# Designing a minibinder for the exodeoxyribonuclease 7 small subunit

A phenylalanine sits midway along the bacterial exodeoxyribonuclease 7 small subunit, on a helical surface rich in leucines and edged with charged residues. This protein is our target, and the binder is an 85-residue miniprotein with two helices.

Target sequence: MAKQKILDFEAALRRLEEIVASLEGENESLEKSLTLFEEGVKLTETLRSHLDTAEQRIQVLMKDADGKMSAKDFEG

Starting binder sequence: SDEEEEDEEEIKKKLAAVLALIDSAISFYESVKEKRKNEDEDEDDEEVKKKLKKSLRPLLEVARQLKEIYEMLEKAEEEMEKLEQ

The two are predicted to dock like this:
């Protein structure tokens, strides 16, 4: 699960880089540029979803490390 | 403990930045679509393309930061799995 989400994130990031590079190319038509931009916006929605998941998992891990809950494994 | 709080604040900052960038990109995209739908604008095609790039470049920067967070998460989860042996 975590490995799959990291691969999805890397794919989205790589595609965003390609889109930005394509937009930097002055030979793209406006129509193509709008299509690429739309894809970029959709990719950012995907990245946003991954961030929400990451934030929740980090908060859980930080609470365990903080020791407020005194996790059994942490005390062991 | 201080390290944990710094991580939370860093994540909150990155989340807020991503949300702001996403909102900006969506608003700009809708604006460009509306202009094209209604009629030709005085704005040159090259100017529109420059604005599209400027909207996406900050998103790329934030996405790179998010990748680092994801890598930290994978590491932390691997450490938790080791403890469960």
């Amino acid at each position: 699960m975590a490995k799959q989400k990291i691969l999805d994130f890397e794919a989205a990031l790589r595609r965003l880089e390609e889109i930005v590079a394509s937009l930097e190319g002055e030979n793209e038509s406006l129509e193509k540029s709008l299509t690429l931009f739309e894809e970029g916006v959709k990719l950012t929605e995907t990245l946003r979803s991954h961030l929400d998941t990451a934030e929740q998992r980090i908060q859980v891990l930080m609470k365990d490390a903080d020791g407020k809950m005194s996790a059994k494994d942490f005390e062991g | 403990s201080d390290e944990e709080e710094e991580d939370e604040e860093e994540i909150k900052k990155k989340l807020a930045a991503v949300l702001a960038l996403i909102d900006s990109a969506i608003s700009f995209y809708e604006s460009v679509k509306e202009k094209r739908k209604n009629e030709d604008e005085d704005e040159d095609d090259e100017e529109v393309k420059k604005k599209l790039k400027k909207s996406l470049r900050p998103l790329l920067e934030v996405a790179r930061q998010l990748k680092e967070i994801y890598e930290m998460l994978e590491k932390a989860e691997e450490e938790m799995e080791k403890l469960e042996q």

Every structure and binding outcome described here is computed rather than measured. Each variant mutates the best binder so far, called the parent sequence, and is compared with it.

Variant 1. Problem: Ser1, at the binder's tip, and Asp7, in helix 1, make no lasting contact with the target. What do Ser1 to Thr and Asp7 to Lys do? Solution: Predicted affinity is about the same. Neither new residue engages the target, which probably explains why even a charge reversal goes unnoticed.

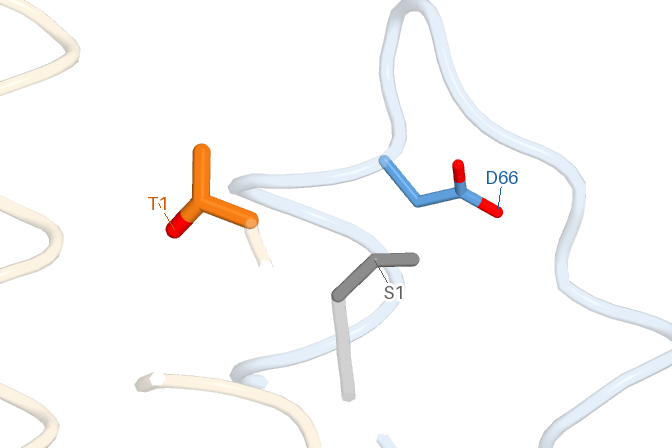
Ser1 to Thr, with the old side chain in gray, the new one in orange and the target's Asp66 in blue. In every panel, a dashed line is a polar contact in that particular model; only those that persist from model to model count as bonds in the text.

Variant 2. Problem: In helix 2, Asp45 touches target Leu30, Ala76 touches target Leu61, and Tyr70 lies against target Lys5, Ile6, Phe9, His50 and Ala54. What follows from Asp45 to Glu, Tyr70 to Arg and Ala76 to Tyr? Solution: Predicted binding hardly changes. Glu45 keeps the same partner, Arg70 meets target Ile6, Phe9 and Leu51, and Tyr76 reaches target Ile58 and Met62. Gains and losses may cancel.

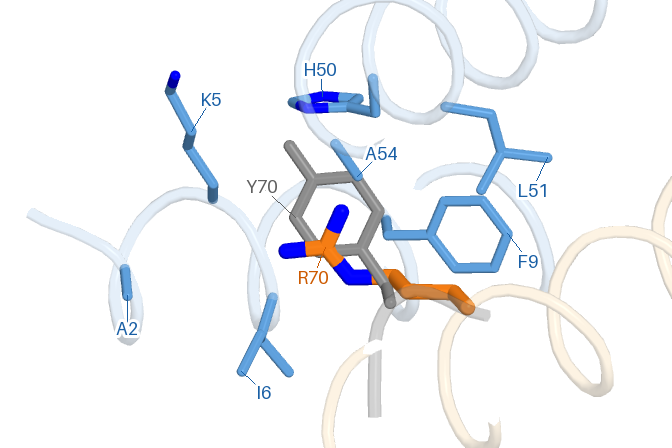
Tyr70 to Arg, with target Ile6, Phe9 and Leu51.

Variant 3. Problem: Leu60, in helix 2, rests on target Leu16, Glu17 and Val20. What if Leu60 to Phe accompanies Tyr70 to Arg? Solution: Predicted affinity stays level. The modelled arrangement is too uncertain to say why.

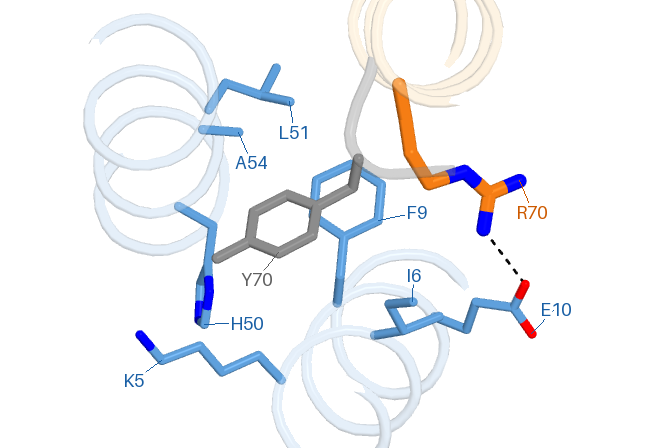
Tyr70 to Arg, with target Phe9, Glu10 and His50.

Variant 4. Problem: In helix 2, Lys53 contacts target Leu23 and Glu24, while Ala63 grazes target Phe9, Leu13, Leu16 and Leu47. How do Lys53 to His and Ala63 to Val fare? Solution: The pair leaves predicted binding much as it was. Neither new side chain can be placed reliably.

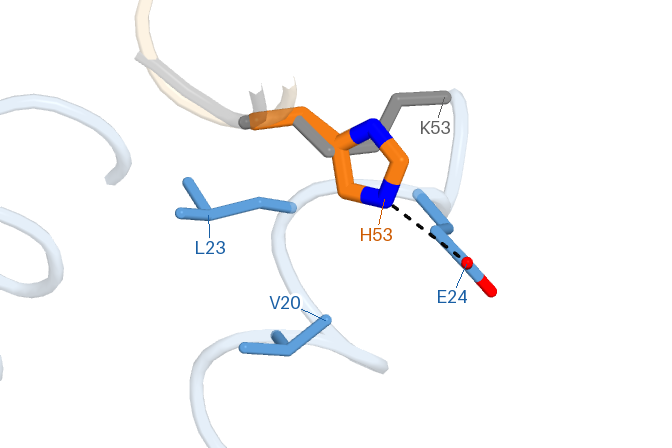
Lys53 to His, with target Val20, Leu23 and Glu24.

Variant 5. Problem: Further along helix 2, Lys67 touches target Phe9 and Leu13 and forms a salt bridge with target Glu10, while Glu74 touches target Ile6. What about Lys67 to Glu with Glu74 to Asp? Solution: Predicted affinity is essentially unchanged. Glu67 keeps only target Phe9, but Asp74 pairs with target Arg57, so one salt bridge may replace another.

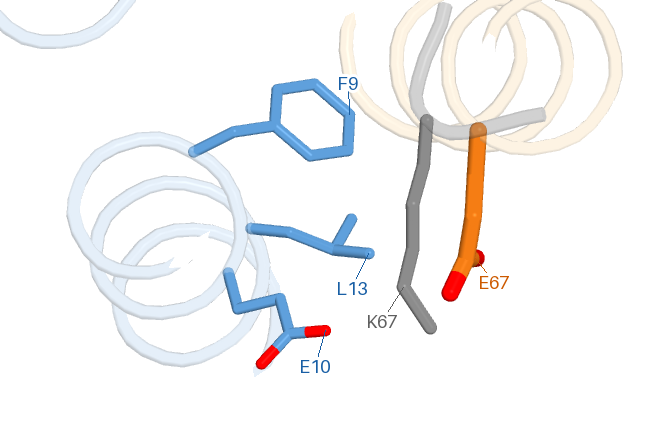
Lys67 to Glu, with target Phe9, Glu10 and Leu13.

Variant 6. Problem: On helix 2, Leu66 meets target Phe9, Leu47 and Leu51, and Leu73 meets target Ala54, Arg57 and Ile58. What happens with Leu66 to Asp and Leu73 to Gly? Solution: Predicted binding holds steady. Asp66 still touches target Phe9 and Leu51, while Gly73 makes only glancing contact. The contacts do not explain this tolerance.

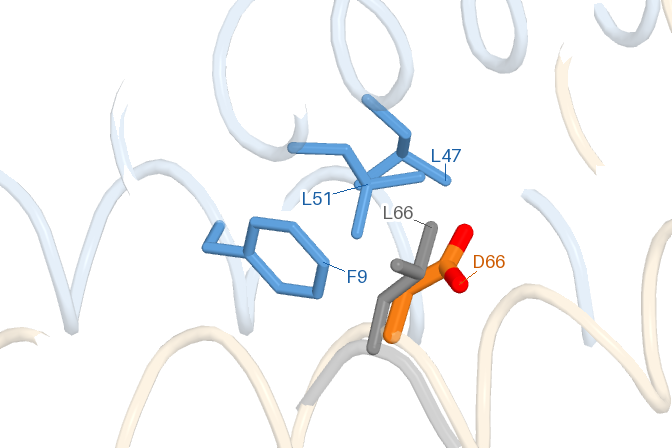
Leu66 to Asp, with target Phe9, Leu47 and Leu51.

Variant 7. Problem: Glu4, early in helix 1, has no regular target partner. Does Glu4 to Asn matter? Solution: Predicted affinity is similar. Asn4 only brushes the target's Met62 and Asp66, probably too lightly to count.

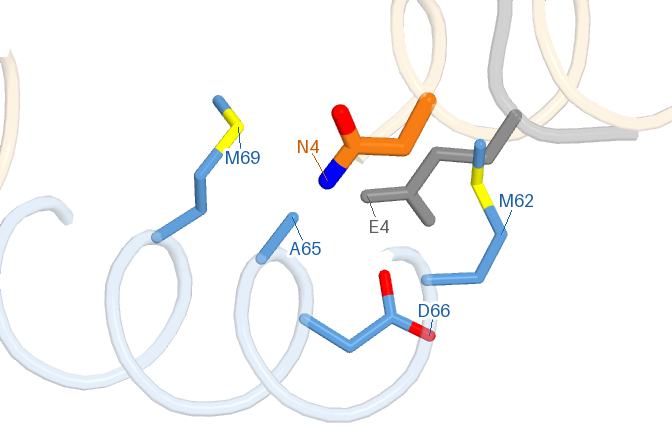
Glu4 to Asn, with target Met62 and Asp66.

Variant 8. Problem: Tyr29, in helix 1, leans on target Phe37 and hydrogen-bonds to target Glu38. What comes of Tyr29 to Phe together with Glu4 to Ala? Solution: No real change in binding is predicted. Phe29 loses the hydrogen bond but touches target Phe37 and Val41, and Ala4 meets target Met62. A new salt bridge from binder Lys33 to target Glu38 may compensate.

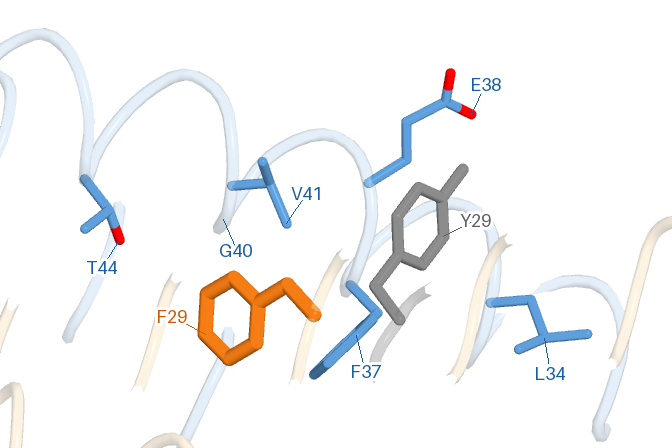
Tyr29 to Phe, with target Phe37, Glu38 and Val41.

Variant 9. Problem: Binder Leu60 and Leu66 cover largely hydrophobic patches around target Leu16 and Leu47, and Glu74 touches target Ile6. What do Leu60 to Arg, Leu66 to Asp and Glu74 to Phe do together? Solution: They are predicted to weaken binding, so the starting design remains the parent sequence. No dependable arrangement emerges, though replacing two interface leucines with charges at once is a plausible cause.

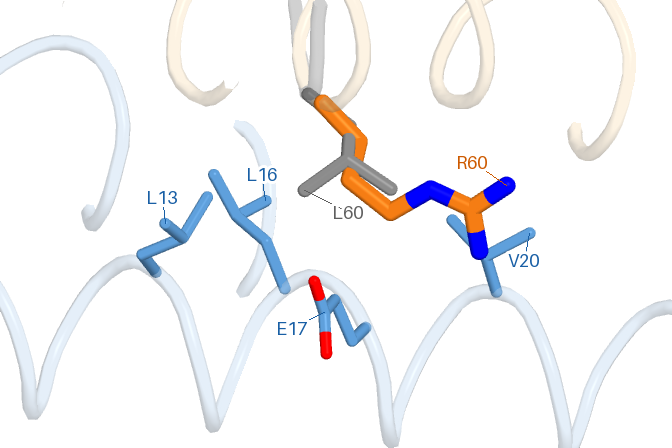
Leu60 to Arg, with target Leu13, Leu16, Glu17 and Val20.

Variant 10. Problem: Leu56, in helix 2, sits against target Val20, Leu23 and Phe37. What does Leu56 to Ser do? Solution: Predicted affinity increases greatly, and this variant becomes the parent sequence. Ser56 touches only target Val20, but binder Arg57 now reaches that valine too, and binder Leu59 gains target Phe37 and Gly40. The smaller side chain probably lets its neighbours settle against the target.

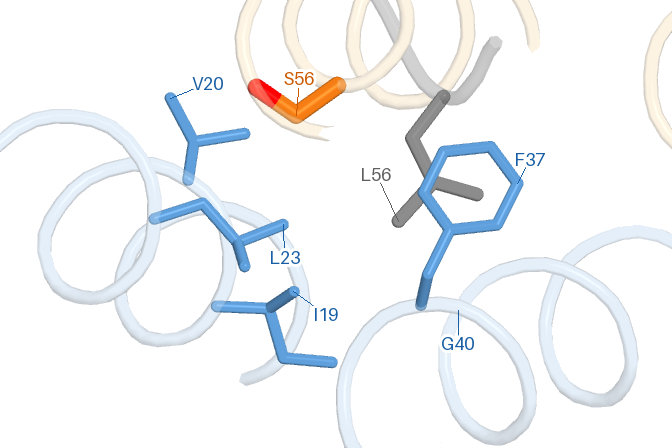
Leu56 to Ser, with target Val20, Leu23, Phe37 and Gly40.

Variant 11. Problem: In helix 1 of this parent sequence, Ile22 touches target Arg48 and Phe28 touches target Phe37. Binder Leu66 now lies on target Leu47, Arg48 and Leu51. How do Ile22 to Val, Phe28 to Asp and Leu66 to Arg fare? Solution: Predicted affinity is lower. Val22 only skims target Thr44, and Asp28 loses the aromatic contact. Arg66 hydrogen-bonds to the backbone of target Thr44 but brings its positive charge near target Arg48. Lost packing and repulsion could both contribute.

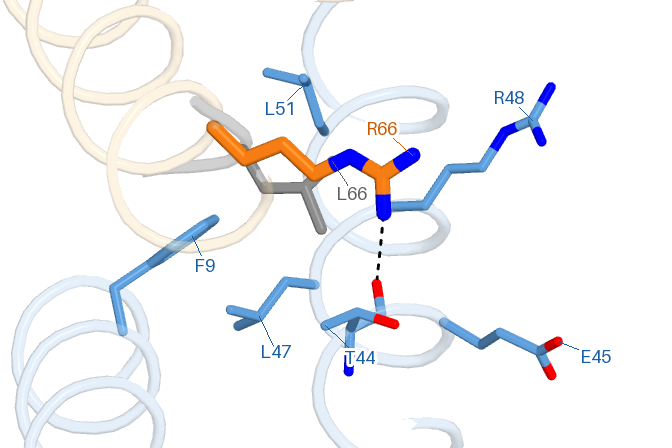
Leu66 to Arg, with target Thr44, Leu47, Arg48 and Leu51.

Variant 12. Problem: In helix 1, Asp2 has no stable target contact and Leu19 rests on target Arg48. Lys49, in helix 2, touches target Leu30 and hydrogen-bonds to the backbone of target Glu28. What follows from Asp2 to Arg, Leu19 to Asp and Lys49 to Ala? Solution: Predicted affinity stays about level. Arg2 remains unengaged, and Asp19 forms a salt bridge with target Arg48, perhaps offsetting the hydrogen bond that Ala49 cannot make.

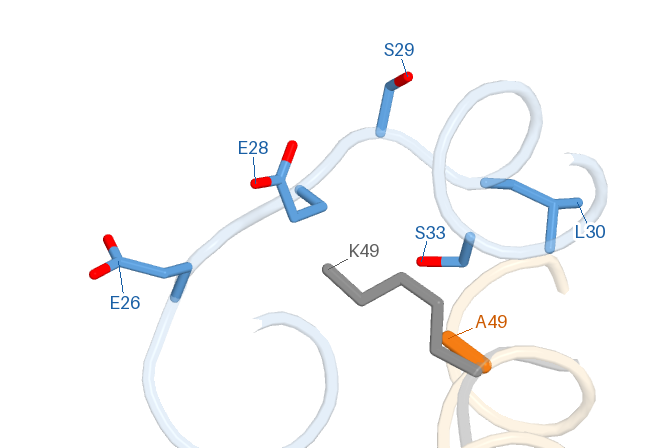
Lys49 to Ala, with target Glu28 and Leu30.

Variant 13. Problem: Lys53 touches target Leu23 and Glu24 and now forms a salt bridge with Glu26 in the target's loop. Does Lys53 to Arg change anything? Solution: Predicted binding is comparable. Arg53 keeps all these partners, suggesting that either long, positive side chain serves.

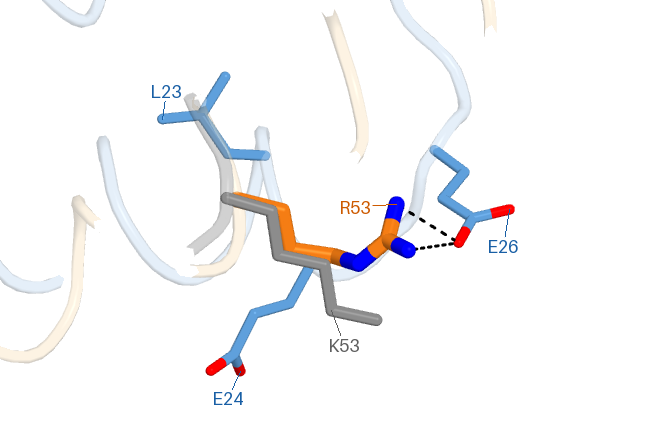
Lys53 to Arg, with target Leu23, Glu24 and Glu26.

Variant 14. Problem: Leu15, in helix 1, touches target Leu51, while Leu19 touches target Arg48 and Ser56 touches target Val20. What about Leu15 to Ile, Leu19 to Phe and Ser56 to Phe? Solution: Predicted affinity decreases sharply. Ile15 shifts to target Glu55, Phe19 adds target Leu51, and Phe56 spreads over target Leu16, Val20, Leu23, Phe37 and Gly40. Meanwhile, binder Arg57 loses target Val20 and binder Leu59 loses target Gly40. The ring at 56 may prop the helices apart, though the other mutations could share the blame.

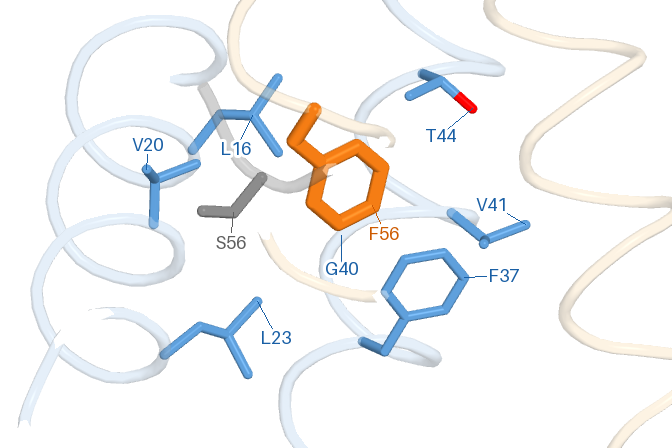
Ser56 to Phe, with target Val20, Phe37 and Gly40.

Variant 15. Problem: Leu19 and Leu66 both touch target Arg48, and Leu66 also meets target Leu47 and Leu51. Lys33, in helix 1, has no consistent partner. What do Leu19 to Asp, Lys33 to Leu and Leu66 to Ala do? Solution: The trio is predicted to strengthen binding and joins the parent sequence. Asp19 forms a salt bridge with target Arg48, Ala66 fits against target Phe9, Leu47 and Leu51, and Leu33 stays unengaged. Charge pairing and reduced bulk may outweigh polar contacts lost elsewhere. No single mutation can be credited, and Asp19 also appears in variant 12 without a net gain.

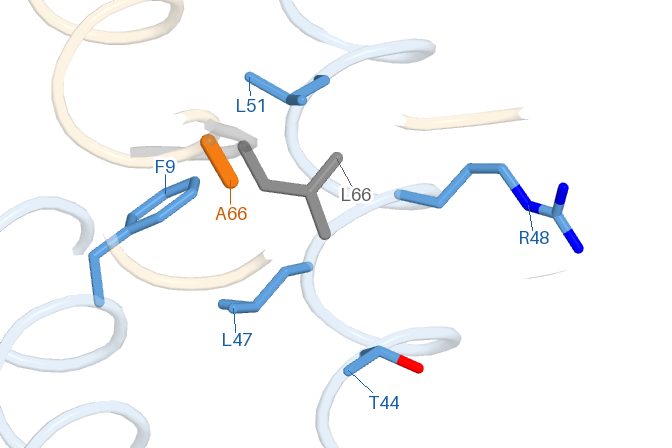
Leu66 to Ala, with target Phe9, Leu47 and Leu51.

Variant 16. Problem: In helix 2, Ser55 touches target Phe37, and Glu84 just reaches target Leu61. How do Ser55 to Asn and Glu84 to Met fare? Solution: Predicted affinity is higher, and both mutations are kept. Asn55 holds on to target Phe37, while Met84 lies against target Leu61 and Asp64. Methionine's flexible, nonpolar side chain may extend the interface, but its effect cannot be separated from that of Asn55.

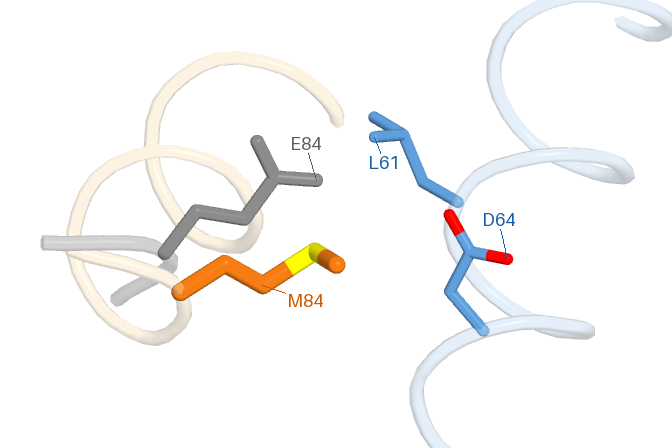
Glu84 to Met, with target Leu61 and Asp64.

Variant 16 is the best design overall, with far higher predicted affinity than the start. It carries Leu19 to Asp, Lys33 to Leu, Ser55 to Asn, Leu56 to Ser, Leu66 to Ala and Glu84 to Met.

Final binder sequence: SDEEEEDEEEIKKKLAAVDALIDSAISFYESVLEKRKNEDEDEDDEEVKKKLKKNSRPLLEVARQAKEIYEMLEKAEEEMEKLMQ

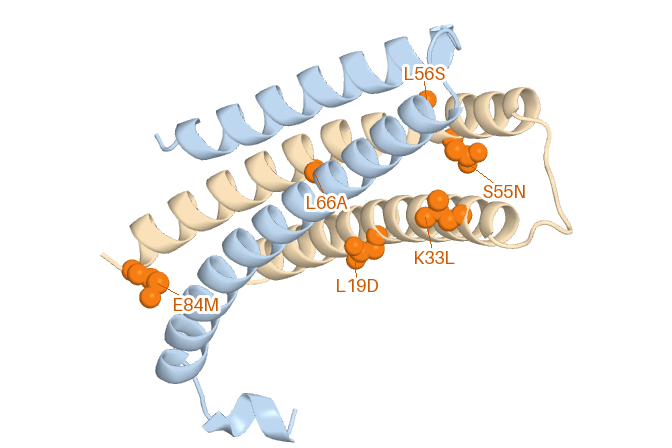
The final complex, with the target in pale blue, the binder in pale orange and side chains that differ from the start as orange spheres.

The predictions favor a long hydrophobic face with complementary charges along its edges. Binder Phe28, Tyr29, Leu52, Asn55 and Leu59 surround target Phe37. Binder Leu60 covers target Leu13, Leu16 and Val20, binder Ala66 and Tyr70 meet target Phe9, and binder Met80 and Met84 reach target Leu61. At the edges, binder Asp19, Arg57, Lys67 and Glu77 pair with target Arg48, Glu24, Glu10 and Arg57, respectively.

The clearest predicted preference is for a small side chain, serine, at binder position 56. Aspartate at 19, alanine at 66 and methionine at 84 are favored only as parts of combinations. The predictions argue against bulk at 56, even when it touches more of the target, and more tentatively against replacing several hydrophobic contacts with charges at once, as at binder positions 28, 60 and 66.